# Mutating a minibinder against an archaeal homing endonuclease domain

The binder covered a surface of short helices and loops on an archaeal LAGLIDADG homing endonuclease domain-containing protein, where lysines and arginines lay among scattered hydrophobic side chains. Nothing was tested at the bench: all structures and effects on binding were computed.

Target sequence: MKKGVYFVKSLEEDFISKTLKGKRKVDFQKVEDMMKNKTIRLNTKSFGRKRRLSCTILHKNYLKTYRPQGIIFQTKNNPEYISPFDMVLLSDTKNIIVQYYRIKNNIHFYYNHQLIPGFERFLFRDFNKMIKKYPSPESAWKDVNKFRISHGHKELSKKKYRLVEYNEAVFHKNLKIKPIALFGYRKSSREKARKVGLPHFISTKKFYEKNRKS

Starting binder sequence: MASEEDREYEEYLERIRRELEEAAEDLIELMREDDLSPEEKLEIVEDVIWEYGGDGEGDLEYFYEELEKNPDEALEIAIRFIRMLIRRLGE

In silico complex, binder last:
Amino acid sequence: MKKGVYFVKSLEEDFISKTLKGKRKVDFQKVEDMMKNKTIRLNTKSFGRKRRLSCTILHKNYLKTYRPQGIIFQTKNNPEYISPFDMVLLSDTKNIIVQYYRIKNNIHFYYNHQLIPGFERFLFRDFNKMIKKYPSPESAWKDVNKFRISHGHKELSKKKYRLVEYNEAVFHKNLKIKPIALFGYRKSSREKARKVGLPHFISTKKFYEKNRKS
Amino acid sequence: MASEEDREYEEYLERIRRELEEAAEDLIELMREDDLSPEEKLEIVEDVIWEYGGDGEGDLEYFYEELEKNPDEALEIAIRFIRMLIRRLGE
């Protein structure tokens, strides 16, 4: 099996729904621009997270992504941090915003609301270290619930397990990429892959299975 | 002149409705694919419910409850669910 770190940027509106609505539309052309420029640009519309890209790193135990379509790529850029799950799981309050910060060297701290103490234990700079601590979503699930109980919250219902089945790798700059494949169940994802000259897979699981065997 | 923001919002809702209709059609066609196992098809259905569900986790829980009652009707339940989402948007 060839070693490679594969990243996923799941695309809701870049494939199928960023259409003529409003001036923020991302049309059929955006994937073509990513291919032409070898770059994923920052999303400037995220509340409290301006100029950030959220991706997922594929691993045999982390094959889910936030959305069922997107681009699979490689990059030499380093993420700002990696988290084994969606950080909204740490608290029941809807007003808790996960704080993203660096400690040194012109790092800007963005605070929207009060911190959840100790959340930094779920932030990693090295994916291998994250996988050692959280080798599977089940291990992440156990630690999230322990953290929640220690902060006076109830354990999560099992219906929220989906939120620990993907990890987050977060970048603070436009991301230089080597495009590898598109994935998605929709006909539009297959058609777009053909147009930009990339392989197409129905899912990240199918991509992983083929690339594990080759 | 009527509010441009109101028109843009209505066009956005119509686009989302069309996306759900196309997703339902793509799902129906996916049921005919021979190179996907029933389990692989079910996983795709779960992801679609997750992406388009209005209540997110609640809609997925409802799907699993219906699947437990009728385990050999999983894809039919999923298609009914997607069509129900389309109706919600039209209301």

The starting design was an acidic, helical protein of 91 residues. Its first helix ran past target Ile16, Tyr185 and Arg186, and its second reached target Lys64, Pro68, Leu163 and Lys205. Each mutant was made from the running best and compared with it, beginning with this design. All mutations were in the binder.

## A23L + E29H

With A23L + E29H, predicted affinity increased. In helix 1, binder Ala23 had touched only target Arg186, whereas leucine lay against both Arg186 and Tyr185. Binder Glu29 had made no lasting contact, and histidine only grazed target Lys187. The pose shifted, and binder Asp26 lost its contact with Tyr185.

A larger hydrophobic side chain can cover a tyrosine ring and the aliphatic stem of an arginine, making Leu23 the likelier contributor, although the mutations were not separated. Both were carried forward.

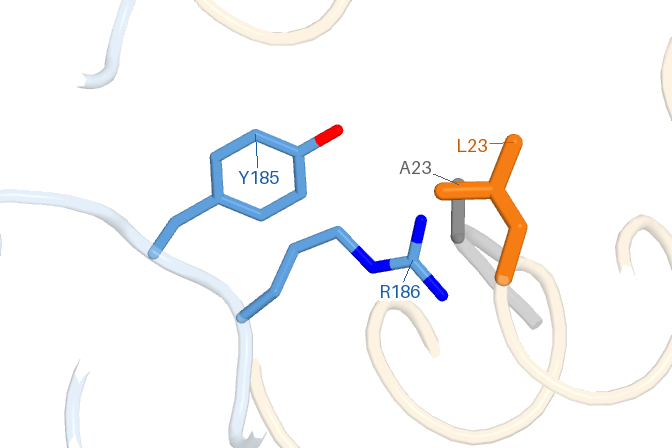
A23L beside target Tyr185 and Arg186, with the old side chain in gray, the new one in orange and target residues in blue. These views use one predicted model apiece and draw its polar contacts as dashes; the text goes by what most predictions agree on, which may be fewer bonds.

## R15K + L23M + E39F

The R15K + L23M + E39F mutant came out far behind in the prediction, and could not be placed reliably on the target. Binder Leu23 had rested on target Tyr185 and Arg186, while Arg15 in helix 1 and Glu39 in helix 2 had only brushed target Lys25 and Lys205, respectively. Flexible methionine may have fitted less well than leucine, or phenylalanine may have been a poor replacement for an acid near a basic surface. The mutant was discarded.

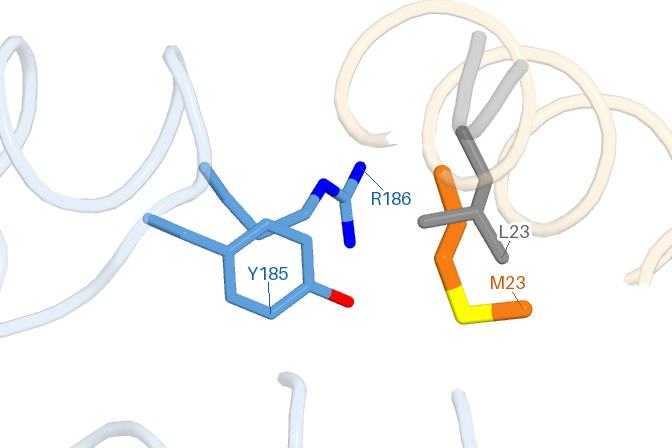
L23M with target Tyr185 and Arg186.

## E22Q + D47K + G54E

Combining E22Q + D47K + G54E gave what was expected to be a stronger binder. In helix 2, binder Asp47 had contacted only target Pro68. The longer lysine lay along target Tyr66, Arg67 and Pro68 and hydrogen-bonded to the backbone of Thr65. Binder residue 22 remained marginal to target Arg186, and loop residue 54 had no persistent contact in either form.

Elsewhere, binder Glu39 gained a salt bridge to target Arg162, and binder Asp35 and Glu43 gained contacts with target Lys206 and Lys64, respectively. Salt bridges to target Lys205 and Lys206 were lost, as was the contact between binder Leu23 and target Tyr185. Fuller coverage of the target loop plausibly outweighed these losses. All three mutations entered the running best.

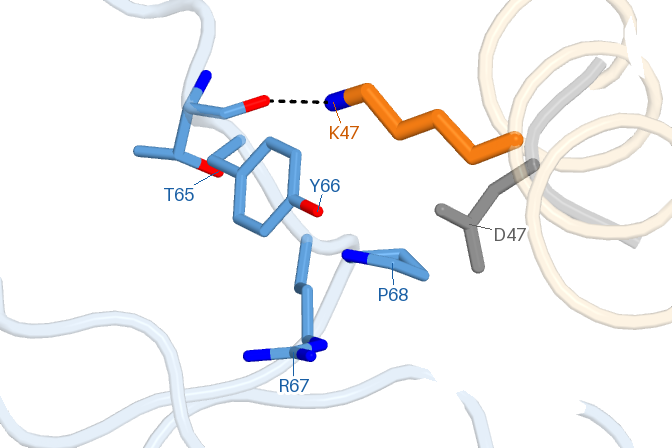
D47K with target Thr65, Tyr66, Arg67 and Pro68.

## D26N + Y52R + E61Q

Predicted affinity fell sharply with D26N + Y52R + E61Q, and no dependable binding mode emerged. Binder Asp26 in helix 1 had formed a salt bridge with target Arg186, which neutral asparagine cannot make. Binder Tyr52 in helix 2 had covered target Ile16, a hydrophobic partner poorly suited to arginine. Binder Glu61 in helix 3 had only skimmed target Lys160. All three changes also made the binder less negative against a basic site, so several causes were possible.

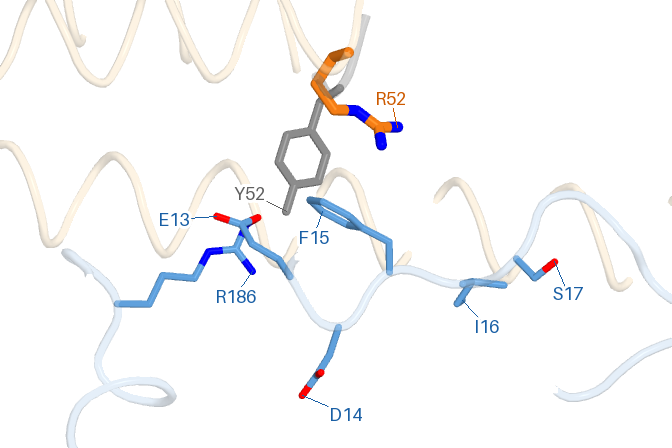
Y52R with target residues Glu13 to Ser17 and Arg186.

## E19L + H29E

The E19L + H29E mutant was expected to be a weaker binder. In helix 1, leucine kept the contact that binder Glu19 had made with target Ile16. Binder His29 had no regular partner, and the restored glutamate made only glancing contact with target Lys187. These nearly unchanged contacts did not explain the result.

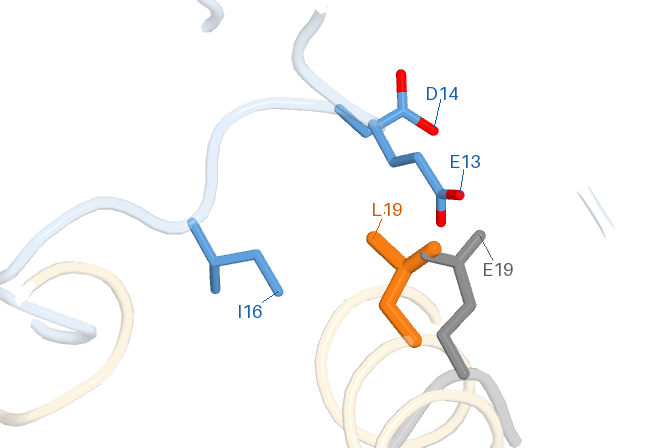
E19L with target Glu13, Asp14 and Ile16.

## I16L + L23A

For I16L + L23A, predicted affinity decreased. In helix 1, binder Ile16 had rested against target Thr19, whereas leucine met target Leu20 instead. Returning binder Leu23 to alanine left only a faint contact with target Arg186, and binder Asp35 lost target Lys206. This was consistent with a need for bulk at position 23, though the altered side-chain shape at 16 could also have mattered.

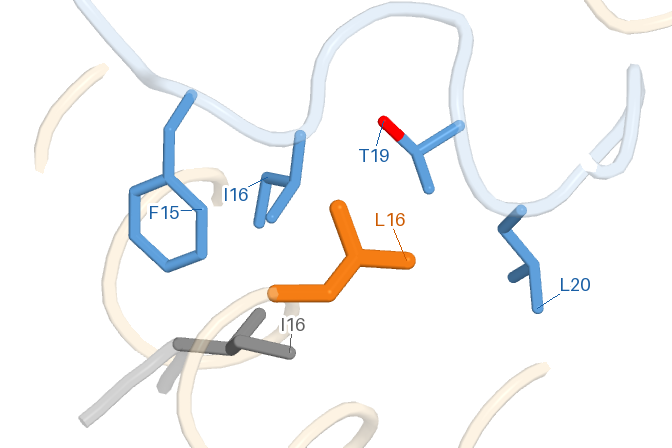
I16L with target Phe15, Ile16, Thr19 and Leu20.

## E19K + L30V

E19K + L30V came out behind in the prediction. Binder residue 19 left target Ile16, and the lysine instead contacted target Asp14 and Phe15 and hydrogen-bonded to the Asp14 backbone. Later in helix 1, valine retained the contact of binder Leu30 with target Tyr185.

Binder Leu23 regained Tyr185, and binder Lys47 exchanged its contact with target Arg67 for a hydrogen bond to the target Leu163 backbone. Binder Asp35 lost target Lys206, and the salt bridge between binder Glu43 and target Lys64 disappeared. Valine may have covered the tyrosine less fully, but the mixed changes pointed to no single cause.

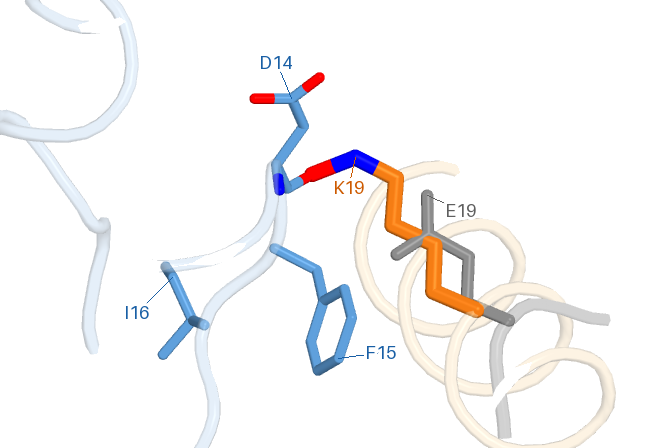
E19K with target Asp14, Phe15 and Ile16.

## Y52N + E68V + L89F

A weaker binder was also predicted for Y52N + E68V + L89F. Replacing binder Tyr52 with small, polar asparagine reduced its packing against target Ile16 to a light touch on Ile16 and Ser17. Binder residue 68 in helix 3 stayed clear of the target. In helix 4, phenylalanine settled against target Leu20, which binder Leu89 had scarcely reached.

Other contacts were reshuffled, with a salt bridge gained at target Lys206 and one lost at Lys64. As with Y52R, removing the ring that covered target Ile16 was a plausible cost.

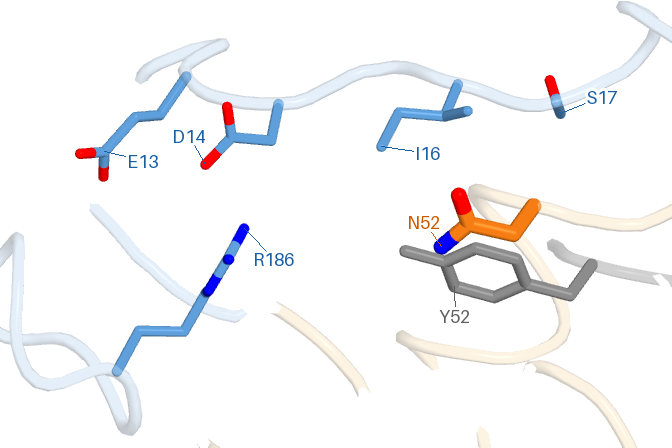
Y52N with target Glu13, Asp14, Ile16, Ser17 and Arg186.

## I16E + L36K

I16E + L36K was expected to be a much weaker binder, with no trustworthy pose. Binder Ile16 had lain against target Thr19, and binder Leu36, in the loop after helix 1, against target Ile202. Both mutations put a charge in place of a hydrophobic contact, probably making those surfaces costly to bury. Lys36 would also have been near the basic target residues Lys205 and Lys206.

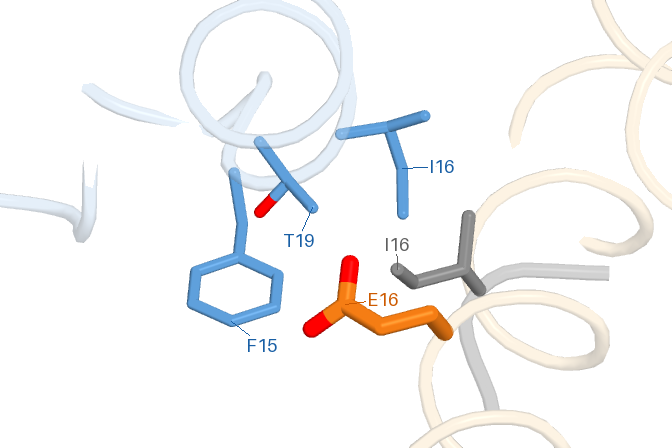
I16E with target Phe15, Ile16 and Thr19, the mutant laid onto the earlier design's pose.

## R15G + E61A

Predicted affinity decreased with R15G + E61A. Binder Arg15 had leaned against target Phe15, a contact that glycine could not keep. Alanine removed the slight contact of binder Glu61 with target Lys160, and binder Lys47 lost target Tyr66. Besides the lost packing, glycine may have loosened helix 1.

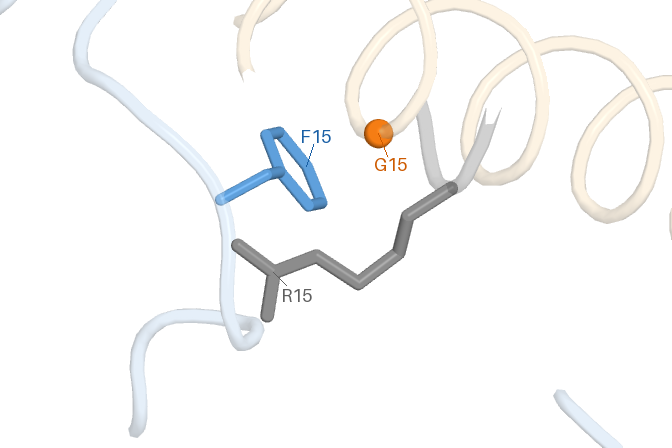
R15G with target Phe15.

## D35E + L85E

The prediction placed D35E + L85E behind the running best. In the binder loop, Asp35 had rested against target Lys206, whereas glutamate was linked to it by a backbone hydrogen bond. Binder Lys47 lost target Arg67. Binder residue 85 in helix 4 did not engage the target in either form, so a charge there may have acted by disturbing the binder's own packing.

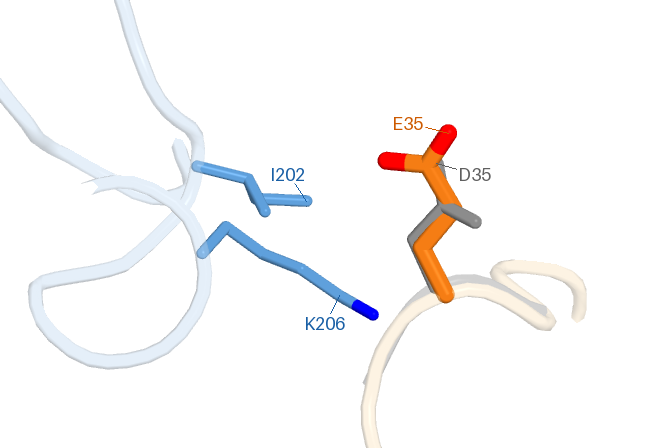
D35E with target Ile202 and Lys206.

## K47H + E54K

With K47H + E54K, the design came out ahead in the prediction. Histidine at binder position 47 kept the contacts with target Arg67 and Pro68 but gave up Tyr66 and the hydrogen bond to Thr65. Binder Lys54 just reached target Leu20, where glutamate had made no stable contact. Binder Trp50 gained a backbone hydrogen bond with target Lys21, while salt bridges from binder Glu43 to target Lys64 and from binder Glu51 to target Arg67 were lost.

A compact, mostly neutral ring may have suited the proline and arginine better than a positively charged lysine, although the contacts alone did not account for the gain. Both mutations were carried forward.

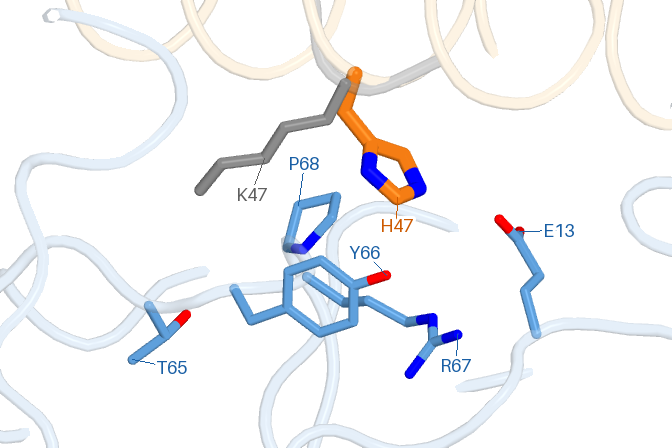
K47H with target Glu13 and residues Thr65 to Pro68.

## H47K + R88K

H47K + R88K lowered predicted affinity. Lysine at binder position 47 contacted target Tyr66 and Pro68 instead of Arg67 and Pro68, and the salt bridges to target Lys64 and Arg67 returned. Binder residue 88 in helix 4 remained away from the target. Because R88K was conservative and Lys54 was still present, this suggested that histidine mattered more than the recovered salt bridges.

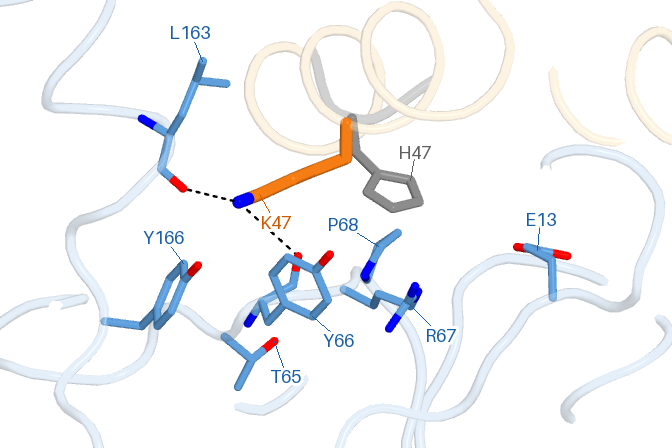
H47K with target residues including Tyr66, Arg67, Pro68 and Leu163.

## I16L + K54E + E68M

The I16L + K54E + E68M mutant was expected to bind more weakly. The pose moved, and binder residue 16 traded target Ile16 and Thr19 for Phe15. Binder Glu54 lost the slight contact with target Leu20, while binder Met68 newly brushed target Arg162.

The binder gained packing against target Leu163 and a salt bridge to Lys206, but lost salt bridges to Arg162 and Lys160 and the hydrogen bond to Lys21. Leucine at 16 had again changed partners, suggesting that isoleucine's shape fitted better, though other mutations accompanied it both times.

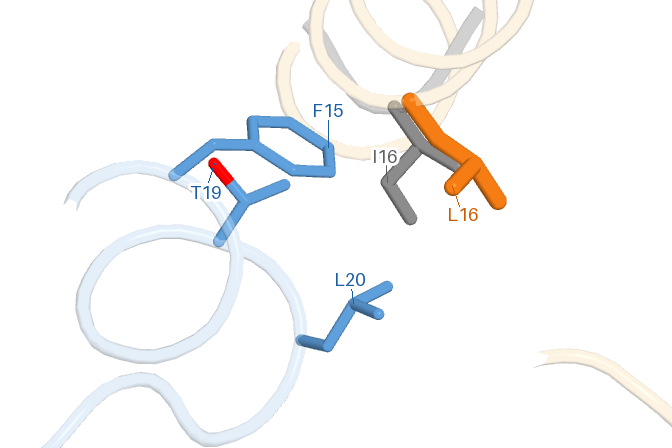
I16L with target Phe15, Thr19 and Leu20, the old binder laid onto the new pose.

## L42Q + H47K

L42Q + H47K fell behind in the prediction. In helix 2, binder Leu42 had lain along target Arg162, which polar glutamine hardly reached. Binder Lys47 hydrogen-bonded to the backbones of target Thr65 and Leu163 and kept Pro68, but lost Arg67.

The pose shifted, adding packing at target Tyr185 and a salt bridge to Lys206. Binder Glu39 lost its salt bridge to Arg162, binder Trp50 its bond to target Lys21, and binder Tyr52 its contact with target Leu20. The new hydrogen bonds apparently did not make up for these losses.

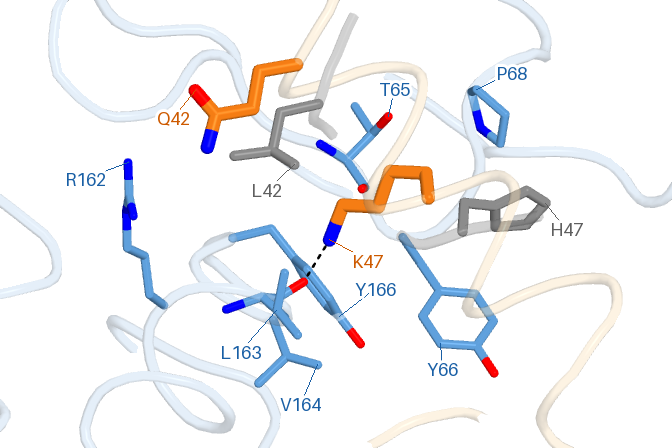
H47K and L42Q with target residues including Thr65, Pro68, Arg162 and Leu163.

## L42Q + W50M + E68M

For L42Q + W50M + E68M, predicted affinity decreased. Binder Gln42 again only grazed target Arg162, and the salt bridge from binder Glu39 was again lost, suggesting that leucine helped hold the arginine in place. Methionine kept the contact of binder Trp50 with target Leu163 but not the backbone hydrogen bond with target Lys21. Binder Met68 had no consistent partner.

The binder gained salt bridges to target Arg186 and Lys206 and a contact with Leu20, while binder Asp35 lost Lys206 and binder Glu40 lost its hydrogen bond to target Ser203. The mutant was not retained.

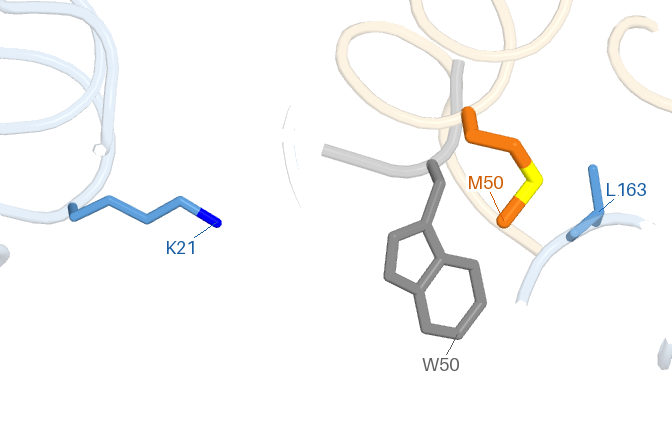
W50M with target Lys21 and Leu163.

## The final design

The best design overall was the K47H + E54K mutant, which differed from the start by E22Q + A23L + E29H + D47H + G54K. It came out far ahead of the start in the prediction, with a confidently modelled interface.

Final binder sequence: MASEEDREYEEYLERIRRELEQLAEDLIHLMREDDLSPEEKLEIVEHVIWEYGKDGEGDLEYFYEELEKNPDEALEIAIRFIRMLIRRLGE

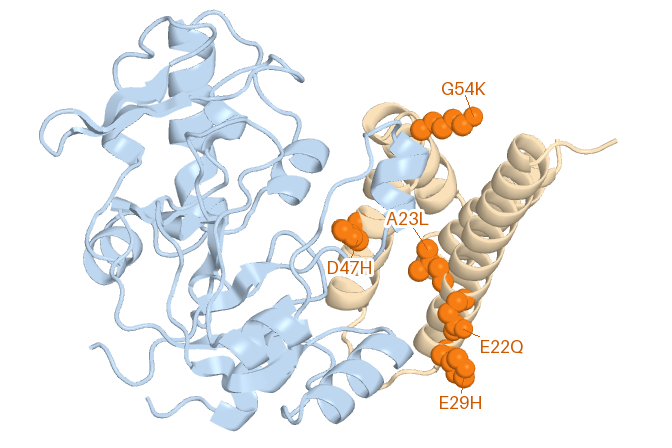
The final complex, with the target in pale blue, the binder in pale orange and side chains that differ from the start as orange spheres.

## What this target wants from a binder

The predictions favored hydrophobic packing at several separate patches. Binder Tyr12, Ile16 and Tyr52 covered the target helix bearing Phe15, Ile16, Thr19 and Leu20. Binder Leu23, Leu30 and Ile44 gathered around target Tyr185, and binder Leu36 met target Ile202. Binder Leu42 lay along target Arg162, while binder Trp50 and Leu60 covered target Leu163. Against target Arg67 and Pro68, histidine appeared to be the best residue tried at binder position 47.

Around these patches, the favored design paired acids with the target's bases: binder Asp26 with Arg186, Asp35 with Lys206, Glu39 and Glu46 with Arg162, and Glu57 with Lys160. Extra salt bridges or hydrogen bonds did not by themselves signal higher predicted affinity.

The predictions argued against charges at binder positions 16, 36 and 52, smaller or polar side chains at 23, 42 and 52, and neutralizing Asp26. Every mutant carried several mutations, so these preferences remain inferences from combinations.